# Fitting an antibody to a helix and loop of Helicobacter RelE

This site posed a problem of mixed chemistry: acidic, basic and hydrophobic side chains shared one helix, followed by a loop with exposed backbone groups. A binder had to cover the nonpolar patches without burying unpaired charges. The target was the addiction module toxin RelE from an unclassified Helicobacter, and the binder was an antibody Fv.

Target sequence: MSLNPDLVAKFFEIIELMDRINSANLGMPYTKSLNNGLFEIRLKAKSGIARSVFCYFEKNSIVILHTFVKKSQKTPIKDINICIQRKKDLLNEK

Starting design: VH: QVQLQQSGGGSVKPGGSLKLSCSASGFTSDVHLWSWVRQTPEKRLEWVASMLEEEKTGYPDTVKGRFTISRDTVKNIVYLQMSSLRSEDTAMYYCVRIDYSTSYWGQGTTVTVSS VL: DVLLTQTPLSLPVSLGEQASISCRSSQSLLNKYGKPGFEWYLQKPGQSPKLLIYKVSDRASGVPDRFSGSGSGTDFTLKISRVEAEDLGIYYCFQINELRQTFGGGTKLEIK

In silico complex, binder last:
Amino acid sequence: MSLNPDLVAKFFEIIELMDRINSANLGMPYTKSLNNGLFEIRLKAKSGIARSVFCYFEKNSIVILHTFVKKSQKTPIKDINICIQRKKDLLNEK
Amino acid sequence: QVQLQQSGGGSVKPGGSLKLSCSASGFTSDVHLWSWVRQTPEKRLEWVASMLEEEKTGYPDTVKGRFTISRDTVKNIVYLQMSSLRSEDTAMYYCVRIDYSTSYWGQGTTVTVSS
Amino acid sequence: DVLLTQTPLSLPVSLGEQASISCRSSQSLLNKYGKPGFEWYLQKPGQSPKLLIYKVSDRASGVPDRFSGSGSGTDFTLKISRVEAEDLGIYYCFQINELRQTFGGGTKLEIK
Repeated sequence: MSLNPDLVAKFFEIIELMDRINSANLGMPYTKSLNNGLFEIRLKAKSGIARSVFCYFEKNSIVILHTFVKKSQKTPIKDINICIQRKKDLLNEK
Repeated sequence: QVQLQQSGGGSVKPGGSLKLSCSASGFTSDVHLWSWVRQTPEKRLEWVASMLEEEKTGYPDTVKGRFTISRDTVKNIVYLQMSSLRSEDTAMYYCVRIDYSTSYWGQGTTVTVSS
Repeated sequence: DVLLTQTPLSLPVSLGEQASISCRSSQSLLNKYGKPGFEWYLQKPGQSPKLLIYKVSDRASGVPDRFSGSGSGTDFTLKISRVEAEDLGIYYCFQINELRQTFGGGTKLEIK
């Protein structure tokens, strides 16, 4: 998937701030808990709006499960289900 | 360039109130944590308030209920409202903006609480 | 709440010597999801504090590589491999966990 550069910059700013202040979830407007150990990074910049969903793996690692361009305020159920399945795959090893 | 300009300090008697201001300009990122840190005459640094968003704020017990951090996002000003001031609140107060890789500190504002 | 205890309180050194400052936390700064939010600041005379090291060992922009941070859990160290005159001032350790922050008591680095 491909994000415009300004959205990519926002993504790294949020992730790196979380890391620096030892926060698993900065909170609105930057991030949101989605339940079941999933977290959403909320990206907003001149070029548009996107969401990136992650979980924690092996305590300190953030694993990006899914990133999508946002066309509405709500995260579509389809994209949430992709994240749930990818988290299961990650944790179960297959 | 980036600048944090502070104002609003001064001398007050115990029990008094002051509101400190911190004007931010030149910043290109909007992903940050605001805090207020004071430096006592003994040169100790003490955190007194922090804010990620208006509803996500933190205070140490020493000032909780007496100090309030807030901001005007249109004017890009961060405030520290201080009430029920005590002599031990006498310090140099700094506003601090923490982003992912840097900490920006204002020039400091002196608050003196004495009878 | 977390308490940070710095030692020594005053550190006289000769230019060119190594300096080492210790900071001990009253509780482990390791947590289930994150790295220690541990930092070092330097306040030179007449100036505001400035960030030297964040995330235990990452140097802030413009900080010389003679500064290095290390540590784990409760024990953290700042080392200056070759002290220069511009390094004089008060060093503070600092921890941040989300919204809450603690500073150490400070270590004054001065020329002997």

Nothing here was measured: the structures were modelled, and every effect on binding was a computational judgment of the predicted interface. HC and LC mark the antibody's heavy and light chains, each numbered sequentially. Residues without a chain label belong to the target.

## The Lys10 to Leu17 patch and the Ser23 loop

Round 1 changed HC serine 29 to isoleucine, HC isoleucine 98 to tyrosine, LC lysine 55 to asparagine and LC glutamate 98 to tyrosine. The set was predicted to be harmless, though no improvement. HC Ile29 traded a hydrogen bond to Glu13 for packing, HC Tyr98 still lay against Arg20, and LC Asn55 gave up the Asp19 salt bridge. LC Tyr98 newly reached Leu26, so gains and losses may have cancelled. The starting design remained the best design so far.

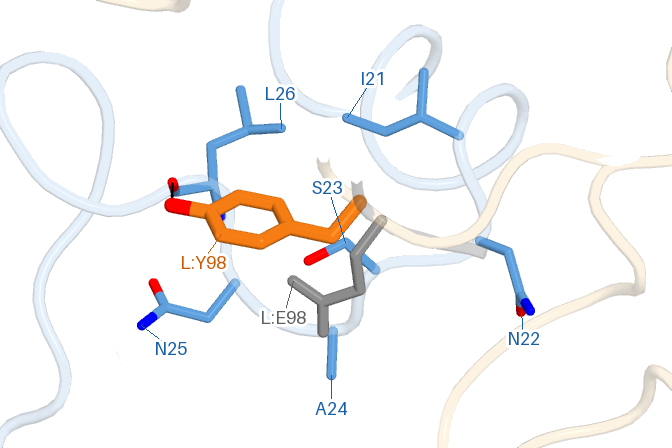
LC glutamate 98 to tyrosine beside target Ile21 to Leu26, with the old side chain gray, the new one orange and the target blue. Only one of the repeated predictions is pictured each time, with dashes for its possible hydrogen bonds; the text goes by what most predictions agree on, which may be fewer bonds.

Round 2 took HC valine 31 to tryptophan, HC glutamate 53 to leucine, LC glycine 34 to glutamine and LC glutamate 98 to methionine, a combination predicted to be harmful. In CDR-H1, HC Trp31 kept the valine's contacts with Lys10, Glu13, Ile14, Leu17 and Tyr30, and the other new side chains all found partners. However, hydrogen bonds from HC Asp30 to Tyr30 and from LC Asn97 to Asn22 disappeared. The added bulk may have displaced these neighbours.

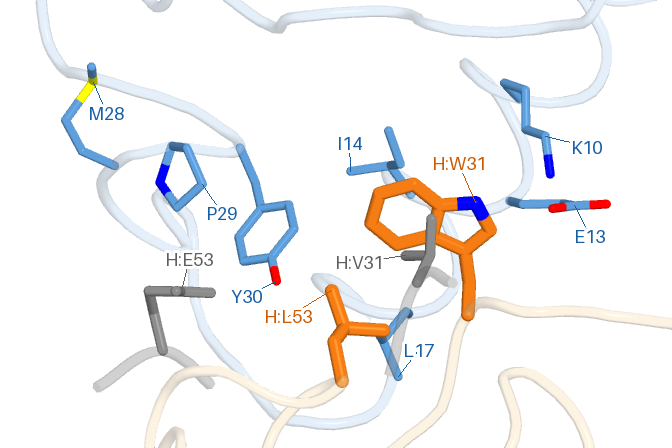
HC valine 31 to tryptophan and glutamate 53 to leucine, with target Lys10, Glu13, Ile14, Leu17, Pro29 and Tyr30.

In round 3, LC tyrosine 54 to leucine and LC glutamate 98 to aspartate were predicted to make little difference. The leucine, a framework residue, packed on Arg20 as the ring had. The aspartate kept the backbone bond to Ile21 and added a hydrogen bond to Ser23, without evident benefit.

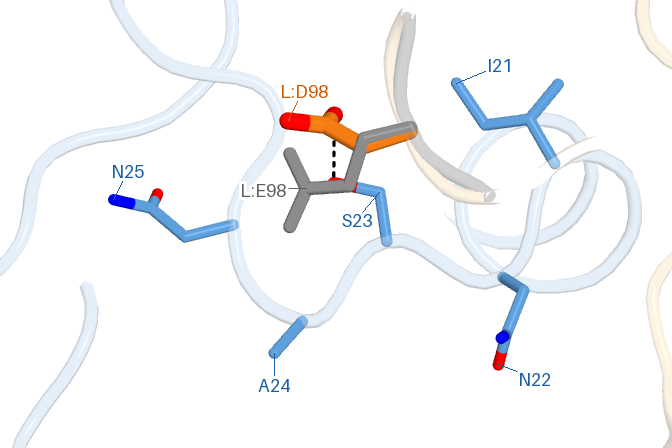
LC glutamate 98 to aspartate, with target Ile21 to Asn25.

Round 4 paired LC lysine 32 to glutamate with LC glutamate 98 to glycine, and the prediction was harmful. LC position 32 only grazed Lys59 with either charge. The glycine retained the Ile21 backbone bond but lost the packing on Ser23, and it may also have loosened CDR-L3.

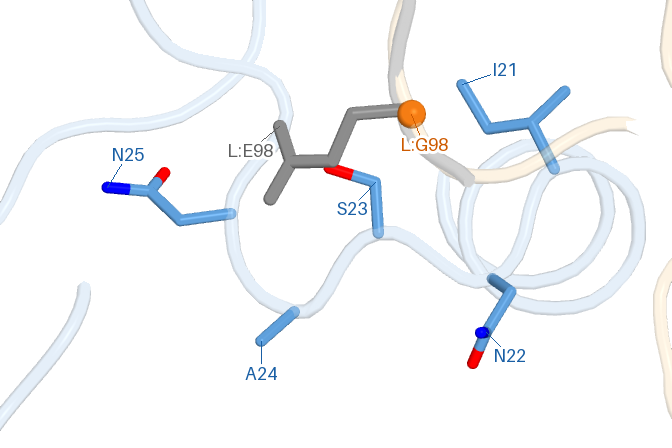
LC glutamate 98 to glycine, with target Ile21 to Asn25.

Round 5 combined HC valine 31 to histidine with HC isoleucine 98 to phenylalanine. This was predicted to be harmful. The phenylalanine still rested on Arg20, but the histidine kept only Ile14 and Tyr30 of the valine's partners. Taken with round 2, this suggested that a compact aliphatic group suited the patch better than a ring.

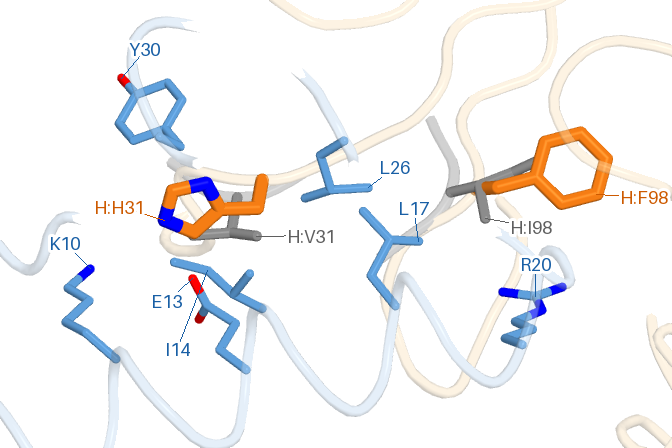
HC valine 31 to histidine and isoleucine 98 to phenylalanine, with target Lys10, Glu13, Ile14, Leu17, Arg20 and Tyr30.

## The surroundings of Arg20

Round 6 brought HC tyrosine 100 to phenylalanine, HC serine 103 to phenylalanine, LC asparagine 31 to serine and LC isoleucine 96 to phenylalanine, together predicted to be harmful. HC Phe100 preserved the packing on Glu13 and Glu16. HC Phe103 replaced a hydrogen bond to Arg20 with packing, and LC Phe96 also pressed against that arginine, possibly crowding a group that needs polar partners. LC Ser31 lost the hydrogen bond to Asn22.

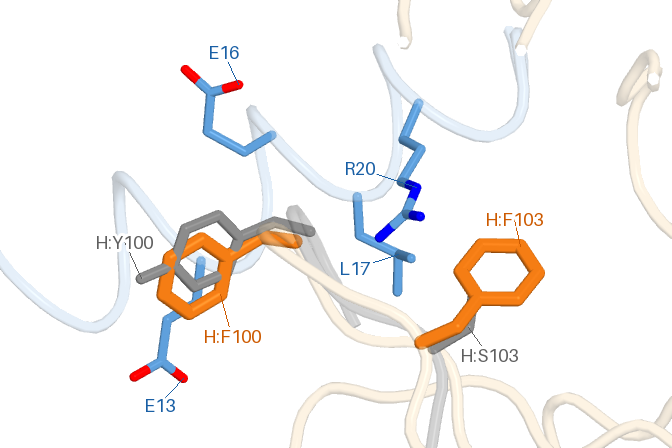
HC tyrosine 100 and serine 103 to phenylalanine, with target Glu13, Glu16, Leu17 and Arg20.

In round 7, the substitutions were HC aspartate 30 to isoleucine, HC serine 103 to glycine, LC glycine 37 to arginine and LC glutamate 39 to asparagine. They were predicted to be severely harmful. The complex could not be modelled reliably, so the new contacts were unknown. The two removed acids had formed salt bridges, HC Asp30 with Lys10 and LC Glu39 with Arg20. Losing both while adding a positive charge near Arg20 was a plausible cause.

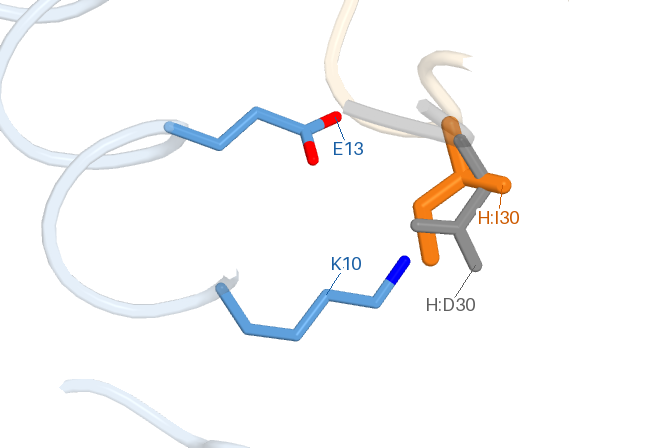
HC aspartate 30 to isoleucine, with target Lys10 and Glu13.

Round 8 changed HC threonine 102 to aspartate, HC serine 103 to alanine, LC tyrosine 33 to asparagine and LC asparagine 97 to aspartate, and came out as harmless in the prediction. Both aspartates kept the existing hydrogen bonds, to Arg20 and Asn22 respectively. The alanine lost its Arg20 bond and LC Asn33 no longer packed on Ala24 or Tyr56, so those contacts appeared dispensable here.

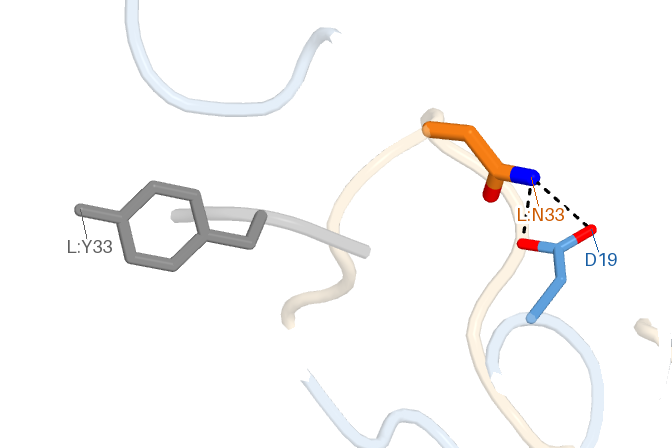
LC tyrosine 33 to asparagine near target Asp19, with the old binder laid onto the new pose.

## CDR-H2, CDR-H3 and CDR-L1 along the helix and loop

Round 9 paired HC glutamate 53 to serine with LC tyrosine 54 to arginine. The pair was predicted to be helpful and became the best design so far. The glutamate had merely packed on Pro29, whereas the serine hydrogen-bonded to the Met28 backbone, and HC Lys56 gained packing on Leu26. A small hydroxyl group plausibly suited this loop better than an unpaired charge. LC Arg54 still packed on Arg20, and the two substitutions' contributions could not be separated.

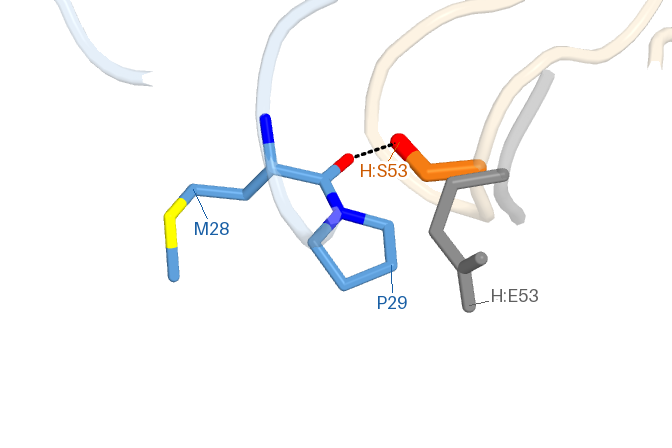
HC glutamate 53 to serine, with target Met28 and Pro29.

For round 10, HC threonine 102 to valine and LC glycine 34 to asparagine, the predicted effect was neutral. HC position 102 bound Arg20 through its backbone, which probably explained why threonine, aspartate and valine all served. LC position 34 had no lasting target contact before or after.

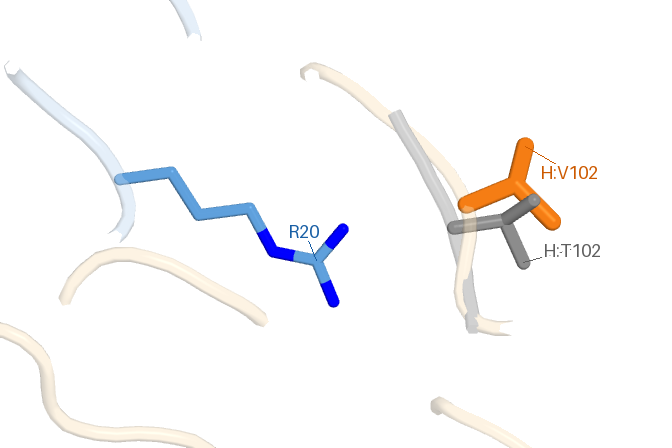
HC threonine 102 to valine, with target Arg20.

Round 11, HC leucine 52 to isoleucine with LC asparagine 97 to arginine, was predicted to be harmless. The isoleucine stayed on Leu26 and exchanged Ile21 for Tyr30, while HC Leu33 took over the Ile21 contact. The arginine lost the Asn22 hydrogen bond at no apparent net cost.

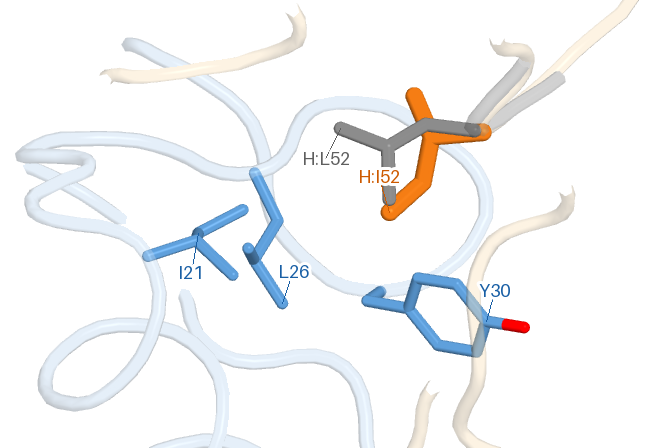
HC leucine 52 to isoleucine, with target Ile21, Leu26 and Tyr30.

Round 12 changed HC aspartate 99 to tyrosine, HC serine 101 to aspartate, LC asparagine 31 to glutamine and LC tyrosine 33 to phenylalanine. Predicted to be helpful, all four were carried forward in the new best design so far. LC Tyr33 had only brushed Lys59 and Asn60 in the round 9 design, but the phenylalanine settled against Met18, Asp19, Asn22, Ser23, Ala24 and Ile62. Shedding the hydroxyl may have made the ring easier to bury.

HC Tyr99 gave up a backbone bond to Arg20 and instead packed on and hydrogen-bonded to Glu13. LC Gln31 let go of Asn22, which the LC Lys32 backbone picked up, while HC Asp101 stayed peripheral. The two aromatic residues looked the likeliest contributors, but neither was tested alone.

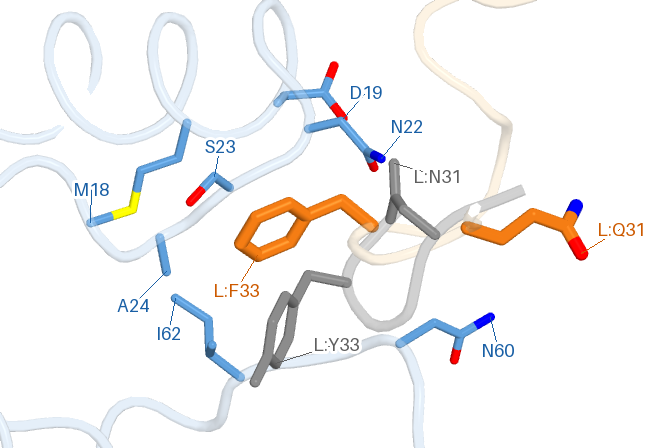
LC tyrosine 33 to phenylalanine and asparagine 31 to glutamine, with target Met18, Asp19, Asn22, Ser23, Ala24, Asn60 and Ile62.

In round 13, LC glutamate 39 to aspartate and LC arginine 54 back to tyrosine were predicted to be harmful. LC position 54 hardly met Arg20 either way. The aspartate kept its salt bridge, but HC Thr102 and HC Ser103 both lost their hydrogen bonds to Arg20. The shorter acid may have drawn the arginine away from CDR-H3.

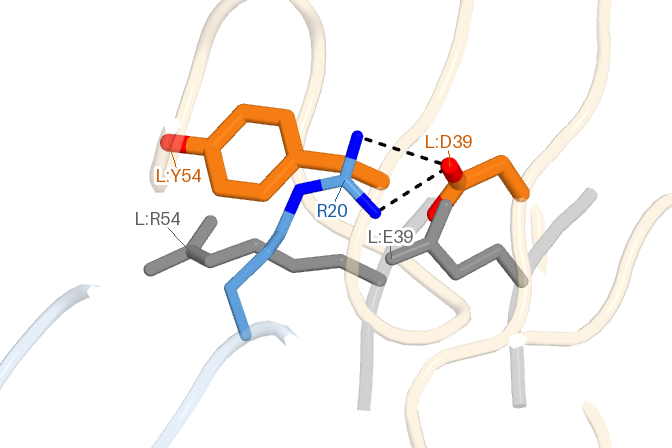
LC glutamate 39 to aspartate and arginine 54 to tyrosine, with target Arg20.

Round 14 took HC leucine 52 to glutamate, HC lysine 56 to histidine, HC tyrosine 99 back to aspartate and LC glutamate 98 to glycine, with a harmful predicted result. HC Glu52 put a charge against Leu26 and Tyr30, and HC His56 lost the lysine's hydrogen bonds to Asn25, though it bonded to the Leu26 backbone. HC Asp99 abandoned Glu13 for Arg20, and the glycine again lost Ser23. Any of these could have contributed.

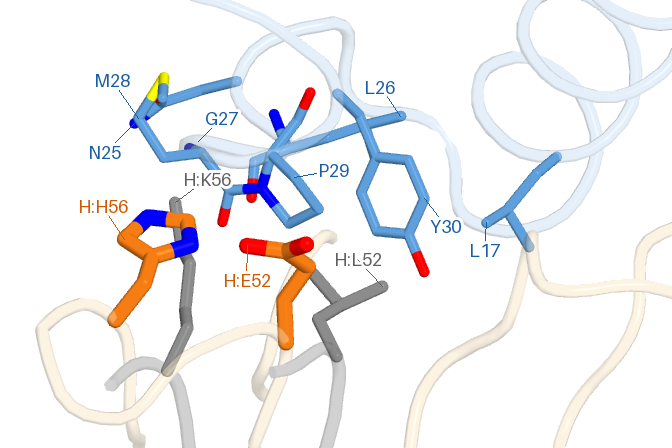
HC leucine 52 to glutamate and lysine 56 to histidine, with target Leu17 and Asn25 to Tyr30.

## CDR-H1 and the Asp19 to Asn22 turn

Round 15 paired HC aspartate 30 to methionine with LC glycine 37 to histidine. The prediction was strongly harmful. The methionine kept the backbone bond to Tyr30 but could not form the Lys10 salt bridge. The histidine engaged Asp19 and Asn22, while LC Lys32 lost Asn22 and LC Phe33 lost Asp19, suggesting a disturbed CDR-L1.

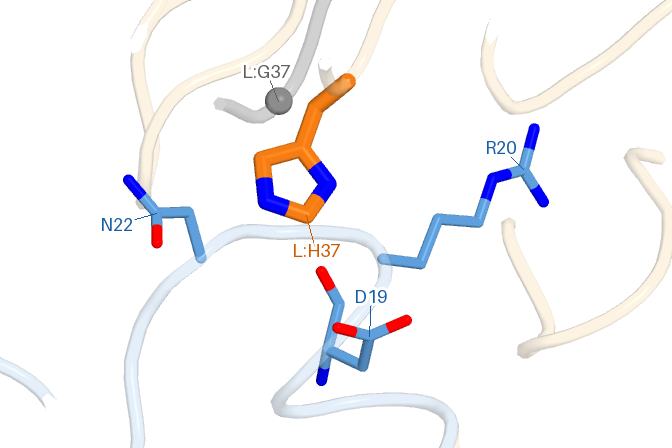
LC glycine 37 to histidine, with target Asp19, Arg20 and Asn22.

In round 16, HC histidine 32 to aspartate and LC glycine 37 to methionine were predicted to be harmless, without improving the design. HC Asp32 gained a backbone bond to Tyr30, LC Met37 packed on Asp19, Arg20 and Asn22, and LC Arg54 formed a salt bridge with Glu16. The contacts did not explain the lack of gain. LC position 37 could evidently hold a side chain, which pointed toward the loss of HC Asp30 in rounds 7 and 15, without clearing arginine or histidine at LC 37.

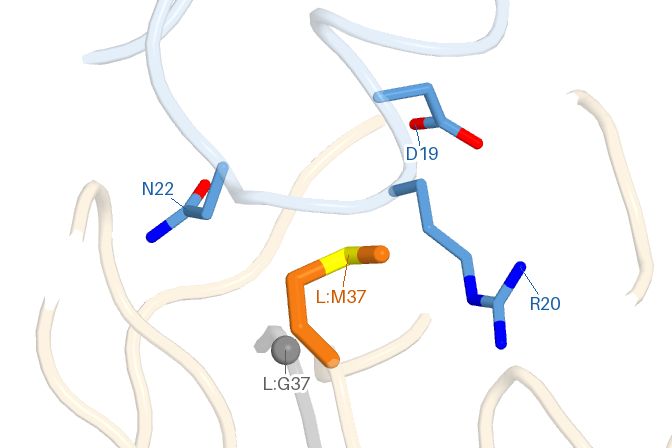
LC glycine 37 to methionine, with target Asp19, Arg20 and Asn22.

## What the site favored

The round 12 design was the best overall, with a confidently modelled interface and better predicted binding than the start. It carried HC Ser53, Tyr99 and Asp101, and LC Gln31, Phe33 and Arg54.

Final design: VH: QVQLQQSGGGSVKPGGSLKLSCSASGFTSDVHLWSWVRQTPEKRLEWVASMLSEEKTGYPDTVKGRFTISRDTVKNIVYLQMSSLRSEDTAMYYCVRIYYDTSYWGQGTTVTVSS VL: DVLLTQTPLSLPVSLGEQASISCRSSQSLLQKFGKPGFEWYLQKPGQSPKLLIRKVSDRASGVPDRFSGSGSGTDFTLKISRVEAEDLGIYYCFQINELRQTFGGGTKLEIK

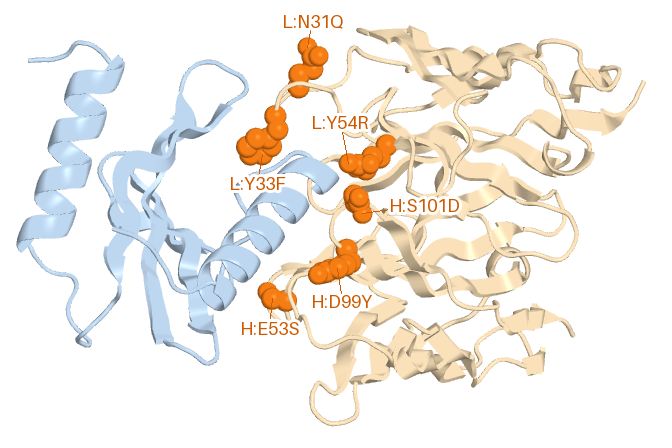
The final complex, with the target pale blue, the binder pale orange and side chains that differ from the start as orange spheres.

Because substitutions always came in groups, these preferences were inferences. Along the helix, the predictions favored aspartate at HC 30 facing Lys10, compact valine at HC 31 against Ile14, Leu17 and Tyr30, and tyrosine at HC 99 on Glu13. For Arg20, they favored a full-length glutamate at LC 39, with CDR-H3 supplying hydrogen bonds. Along the loop, they favored phenylalanine at LC 33 near Met18, Ala24 and Ile62, leucine or isoleucine at HC 52 on Leu26, and serine at HC 53 for the Met28 backbone.

The changes to avoid, on these predictions, were removing the acids at HC 30 or LC 39, placing rings at HC 31, crowding Arg20 with several aromatics, putting a charge at HC 52 and trimming LC 98 to glycine.